# Fitting a helical minibinder to an SCP2 domain

Let's begin with the surface our binder covers: a mostly helical patch, where methionines, isoleucines and leucines lie beside a few lysines. It belongs to an SCP2 domain-containing protein from bacterium ADurb.Bin236.

Here is the target: MPVFKDTEDMYATLVPFFNKLKDHPDIGPKIMASGLVIQFRYTDPDAVITIDCPKEVIIQGEIEGEPTVTMSMKSLTAHKFWLGKVSLMVAITKRDIVAKGPIPAIMKLLPIIKNSYAMYEEYLKEIGKADKITDWN

And here is our starting binder, 73 residues long: SERERERRAGAENLARWKRQYRDHKARRLAQFRRRARAGQVGRRFLEEKAEAFEIFRLFEEEQALADEDLARQ

This is the structural model for those sequences.
């Protein structure tokens, strides 16, 4: 069974997770204070999710403005990434993740990402996807 | 071979990111030195410096992982 059946499943899984990050009392303020517009572009299945830090919202789908940072990857790579199974620099080096944006903005993501891994794993347990923590296909 | 081309492309990509990082870190360090010389060494300065140095550390750890991965393949 694939981790994400289709685009609808990606949004139903990842948009609430991103909102949990935004609403987290410690992690959320740090994300929002970055001032970034961070866009994740996923394929296979396709999905686009944007964290608009100035507006403090998670946006599903395409946006009209320009993001500060764009991170492009396959949906399975995204899953492994949020589980902490994929080093950002290894993935960027291999082009499993294509990162676009100023290096200072991308560097700001590192502490946020590292603090988020435990949240994604726990979130998967809460929504009945605990089997996807170790079985990715 | 295709594998050799991919490994070389990855190494070149990593080198490009390392150069951008090195230049950014040098600019940030110079900025901190200027502020210190100007007497701007209060609590806010120390907190900003500590945050920047933590991010430097995390990014350098990431670069080391990428170096190790390239060396294996």

Every structure and outcome you will meet is a computed prediction, with no laboratory measurement behind it.

The binder lays two helices over the target's S87 to K114 region. Its first helix presents N13, W17, Q20, Y21 and H24, while its second contributes residues from I55 to L70. We always mutate binder residues, and their contact partners always belong to the target. Each design is built on, and compared with, the current lead, initially our starting binder.

## 1. Positions 59, 66, 69 and 70

The F59->R + A66->Q + D69->P + L70->R variant's predicted grip is far looser, and no reliable pose emerges. F59 normally rests against the target's M89, I103, M107 and L110. Arginine brings charge to that greasy patch and proline can break a helix, so either could be responsible.

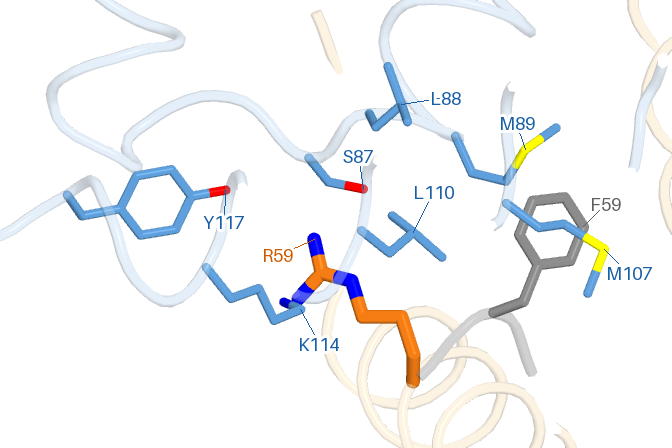
F59->R overlaid on the earlier pose near M89, M107 and L110, with the old side chain gray, the new one orange and target residues blue. The close-ups each come from a single predicted structure, whose polar contacts are dashed; the text counts only contacts that most of the models share.

## 2. Positions 59 and 69

As a result of F59->Y + D69->I, much predicted affinity is lost. Y59 keeps M89, M107 and L110 but misses I103. I69 touches V90 and K94 without aspartate's salt bridge to K94, and the binder's E62 slips off L110. We cannot tell which loss matters most.

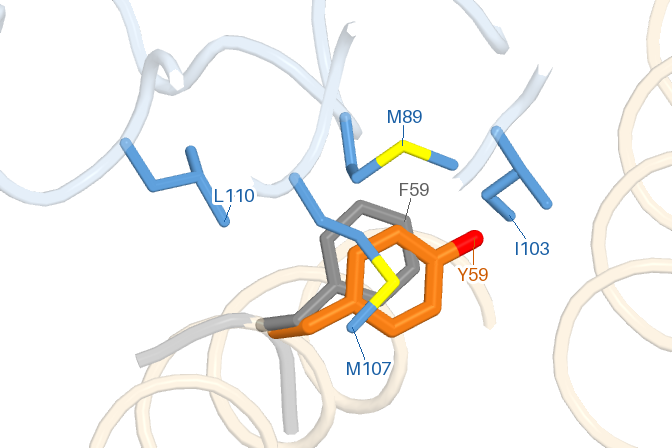
F59->Y beside the target's M89, I103, M107 and L110.

## 3. Positions 21 and 69

Following Y21->R + D69->N, the target should be bound far worse than by the current lead. Y21 ordinarily leans on M107, and D69 pairs with K94. Arginine may suit methionine poorly, and neutral asparagine cannot form a salt bridge, but without a trustworthy pose these remain guesses.

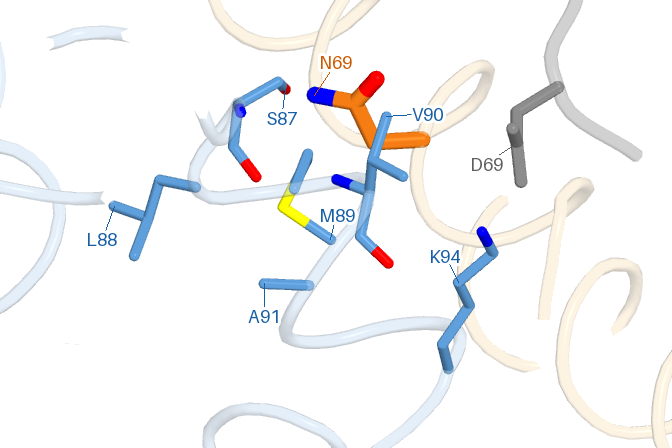
D69->N overlaid on the earlier pose near V90 and K94.

## 4. Positions 10 and 17

With G10->I + W17->F, the binder is expected to bind about as tightly. Glycine hardly reaches T93, whereas I10 packs against T93 and K94. The smaller F17 keeps M89, I92 and I103 but gives up A99 and I106. Gains and losses may cancel, and we keep the current lead.

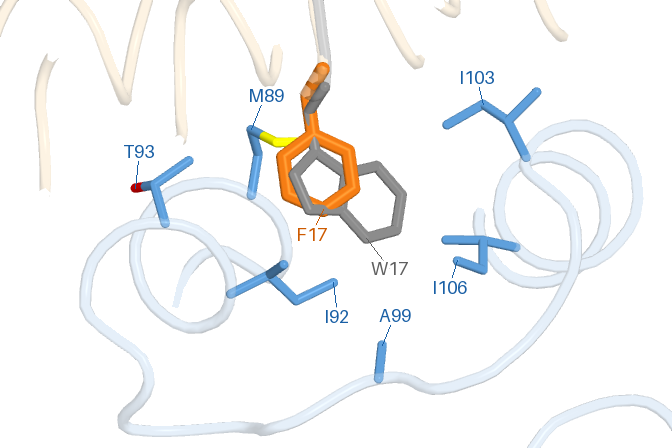
W17->F among M89, I92, A99, I103 and I106.

## 5. Positions 24, 55, 59 and 65

Swapped into the current lead, H24->M + I55->K + F59->M + L65->Q severely impairs predicted binding, leaving the docking uncertain. H24, I55 and F59 all converge on the target's M107, so replacing them together plausibly dismantles its snug surroundings.

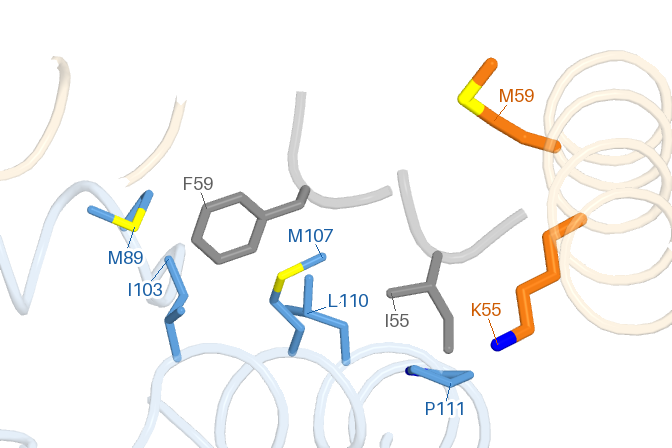
F59->M and I55->K overlaid on the earlier pose around M107, L110 and P111.

## 6. Positions 17, 24, 55 and 66

In the W17->H + H24->R + I55->W + A66->W variant, the modelled interaction is greatly weakened, with no dependable pose. Histidine is smaller and more polar than the tryptophan that spans M89, I92 and I103. Meanwhile, tryptophan may crowd the space where little A66 meets M89 and V90.

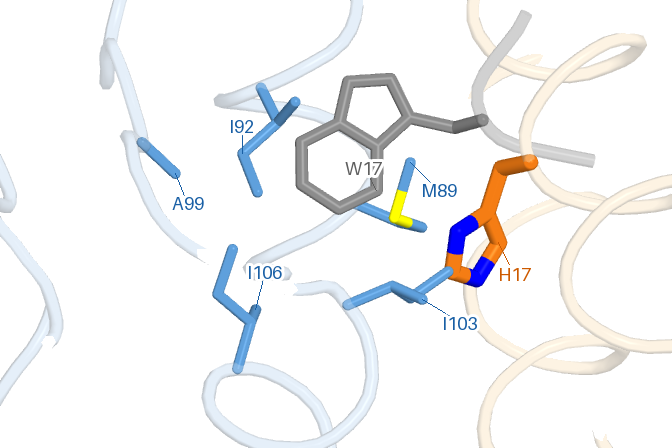
W17->H overlaid on the earlier pose among M89, I92, I103 and I106.

## 7. Positions 10 and 13

The G10->Y + N13->I variant's predicted grip is tighter. Y10 lies against T93 and K94, which glycine could scarcely approach. I13 trades asparagine's hydrogen bonds to the I92 and T93 backbone for packing on T93 and R95. Lysine and arginine have long hydrocarbon stems, so covering this edge may repay the lost bonds. Both mutations go forward in our new lead.

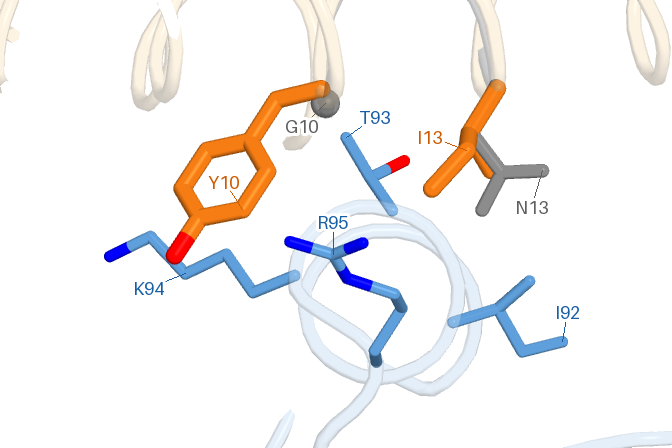
N13->I and G10->Y beside I92, T93, K94 and R95.

## 8. Positions 17 and 40

As a result of W17->Y + Q40->E, computed affinity falls sharply, and the binder finds no convincing placement. Tyrosine offers M89, I92 and I103 a smaller ring, while Q40 sits in a loop without lasting target contact. These contacts do not explain so large a drop.

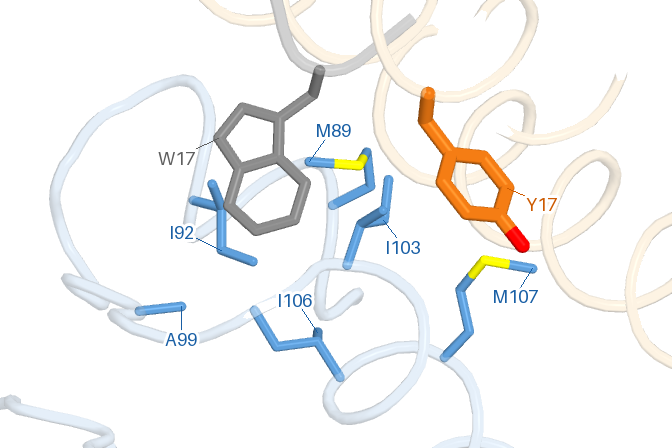
W17->Y overlaid on the earlier pose near M89, I92 and I103.

## 9. Positions 20, 59, 62 and 66

Following Q20->L + F59->I + E62->Y + A66->E, we expect the target to be bound far worse, and the pose is unresolved. Notice what E62 does in the current lead: it hydrogen-bonds to S87 and the L88 and M89 backbone, and pairs with K114. Tyrosine probably cannot reproduce that network, and F59's ring goes too.

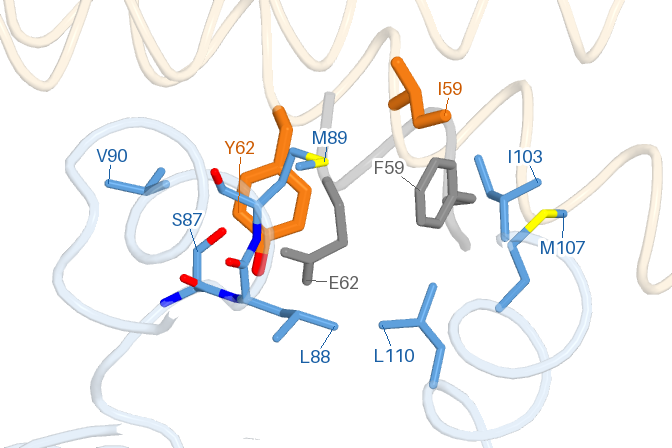
E62->Y and F59->I overlaid on the earlier pose near S87, L88, M89 and L110.

## 10. Positions 21 and 59

With Y21->I + F59->L, the binder is expected to bind much less tightly, and its position becomes doubtful. Both replacements are hydrophobic, yet both remove a ring from the target's M107. Methionine packs well against aromatic faces, so shape may count as much as greasiness.

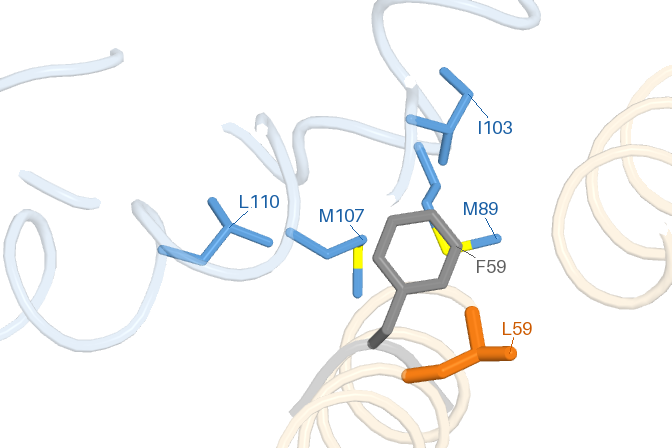
F59->L beside M89, I103, M107 and L110.

## 11. Positions 13, 58, 62 and 65

Swapped into the current lead, I13->M + L58->V + E62->L + L65->F badly impairs predicted binding, and no credible pose remains. Leucine's side chain cannot supply E62's hydrogen bonds, and valine may fall short of L58's partners, L110, P111 and K114.

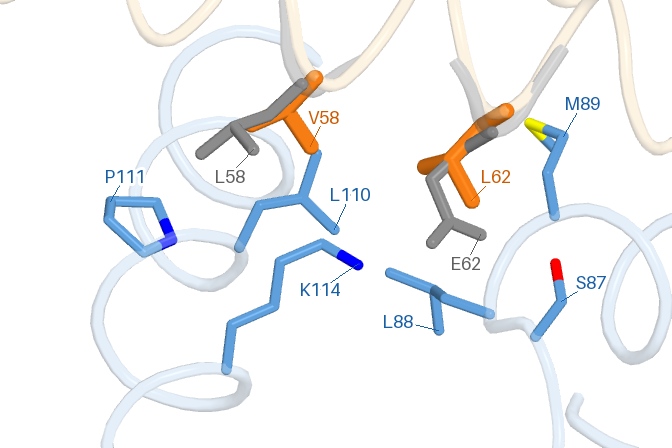
E62->L and L58->V overlaid on the earlier pose near S87, L110, P111 and K114.

## 12. Positions 20, 55, 58 and 65

In the Q20->F + I55->L + L58->G + L65->K variant, the modelled interaction is much weaker and its geometry unclear. I55 and L58 normally share the target's P111. Glycine removes L58's side chain and tends to destabilize helices, making it a reasonable suspect.

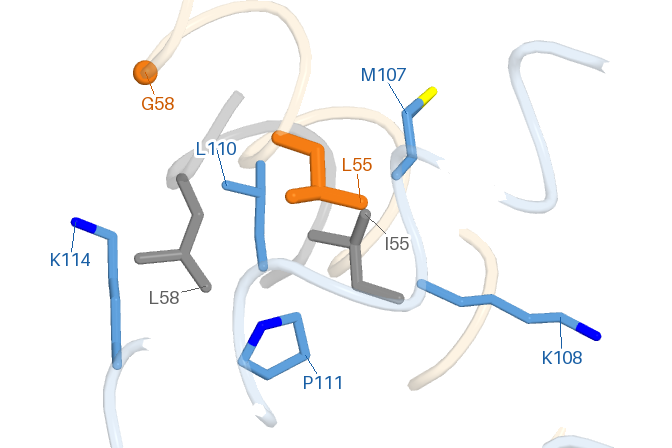
I55->L and L58->G overlaid on the earlier pose near M107, L110 and P111.

## 13. Positions 17, 63, 65 and 69

The W17->Y + Q63->L + L65->K + D69->F variant's predicted grip is tighter. L63 settles onto M89, which glutamine only grazed. F69 gives up the K94 salt bridge but covers V90, T93 and K94. Y17 loses A99 and I106, and K65 stays peripheral.

The added nonpolar packing may outweigh two electrostatic costs: the binder's E62 loses its K114 salt bridge, and its R57 now sits near that positive charge. All four mutations enter the new lead, including W17->Y, which clearly fares differently than in design 8's company.

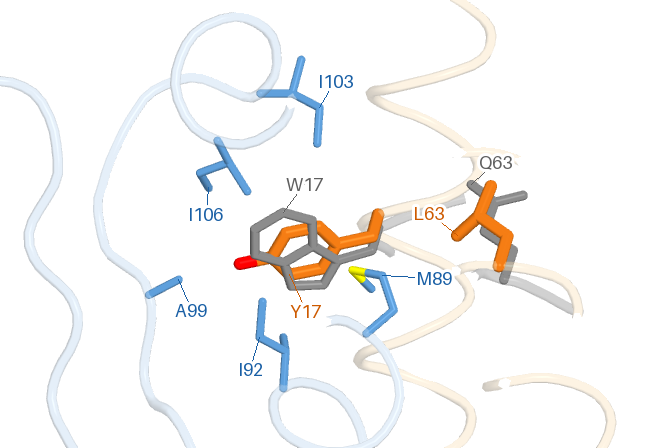
W17->Y and Q63->L near M89, I92 and I103.

## 14. Positions 10, 62, 65 and 66

As a result of Y10->R + E62->W + K65->Y + A66->F, a great deal of predicted affinity is lost. The pose shifts: W62 hydrogen-bonds to T93 and the M89 backbone, but abandons S87, L88 and L110. Although R10 gains backbone hydrogen bonds, I13 leaves I92 and T93, and Y17 leaves M89. The bulky rings may force a poorer fit.

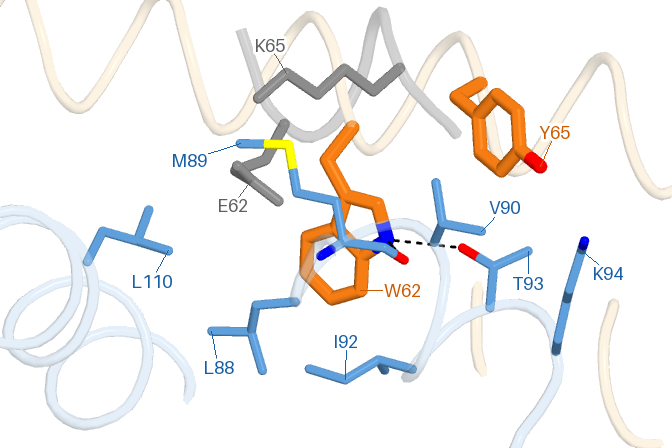
E62->W and K65->Y near M89, V90, I92 and T93.

## 15. Positions 17 and 59

Following Y17->W + F59->Y, the target should be bound about as well as by the current lead, which we retain. W17 recovers A99 and I106, and Y59 keeps all of phenylalanine's partners, including the I103 it missed in design 2. Tyrosine at 59 therefore seems tolerable in this setting.

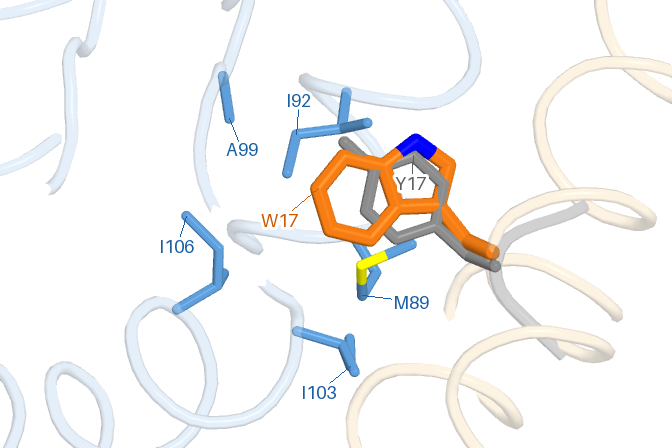
Y17->W among M89, I92, A99, I103 and I106.

## 16. Positions 17, 24, 55 and 58

With Y17->F + H24->N + I55->F + L58->W, the binder is expected to bind far less tightly. F17 adds I106, but N24 no longer holds I103, P104 or M107. F55 and the binder's unchanged F56 both lose M107, and W58 retains only K114. Uncovering M107 may outweigh a new salt bridge from the binder's E51 to K30.

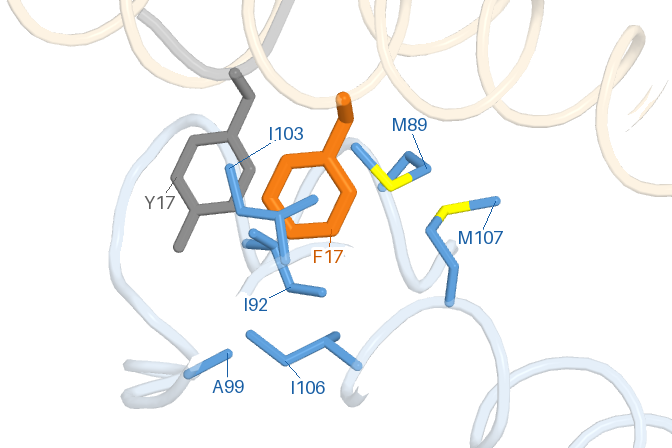
Y17->F beside M89, I92, I103 and I106.

## 17. Positions 14 and 62

Swapped into the current lead, L14->M + E62->K greatly impairs predicted binding. L14 only brushes M89 and T93, and M14 makes no consistent contact. K62 still touches M89 but loses L110 and the hydrogen bonds to S87, L88 and M89. Lysine cannot accept hydrogen bonds as glutamate does, making it the likelier cause.

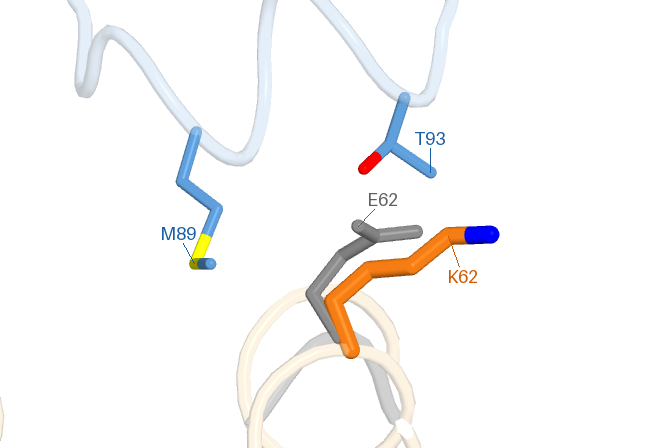
E62->K near M89 and T93, with the old binder overlaid on the new pose.

## What this target wants

Our best binder is design 13, carrying G10->Y + N13->I + W17->Y + Q63->L + L65->K + D69->F. It has a confidently modelled interface and is predicted to bind far better than our starting point.

Here is its sequence: SERERERRAYAEILARYKRQYRDHKARRLAQFRRRARAGQVGRRFLEEKAEAFEIFRLFEEELAKADEFLARQ

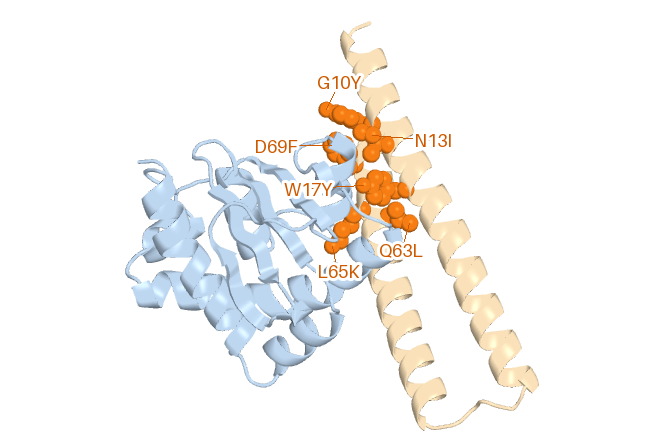
The final complex, with the target pale blue, the binder pale orange and side chains that differ from the start as orange spheres.

Mutations always come in groups here, so single-position lessons are inferences. The predictions favor an aromatic core: tyrosine, tryptophan or phenylalanine at binder position 17, against M89, I92 and I103, and phenylalanine, or in some settings tyrosine, at 59. They favor keeping Y21, H24, I55 and L58 along the target's I103 to K114 stretch, with E62 as a polar anchor at S87, L88 and M89. Around the edges, they favor nonpolar coverage: Y10, I13 and F69 over the V90 to R95 stretch, and L63 on M89.

The predictions argue against nonaromatic residues at 59, replacing E62, enlarging A66, or exposing the target's M107.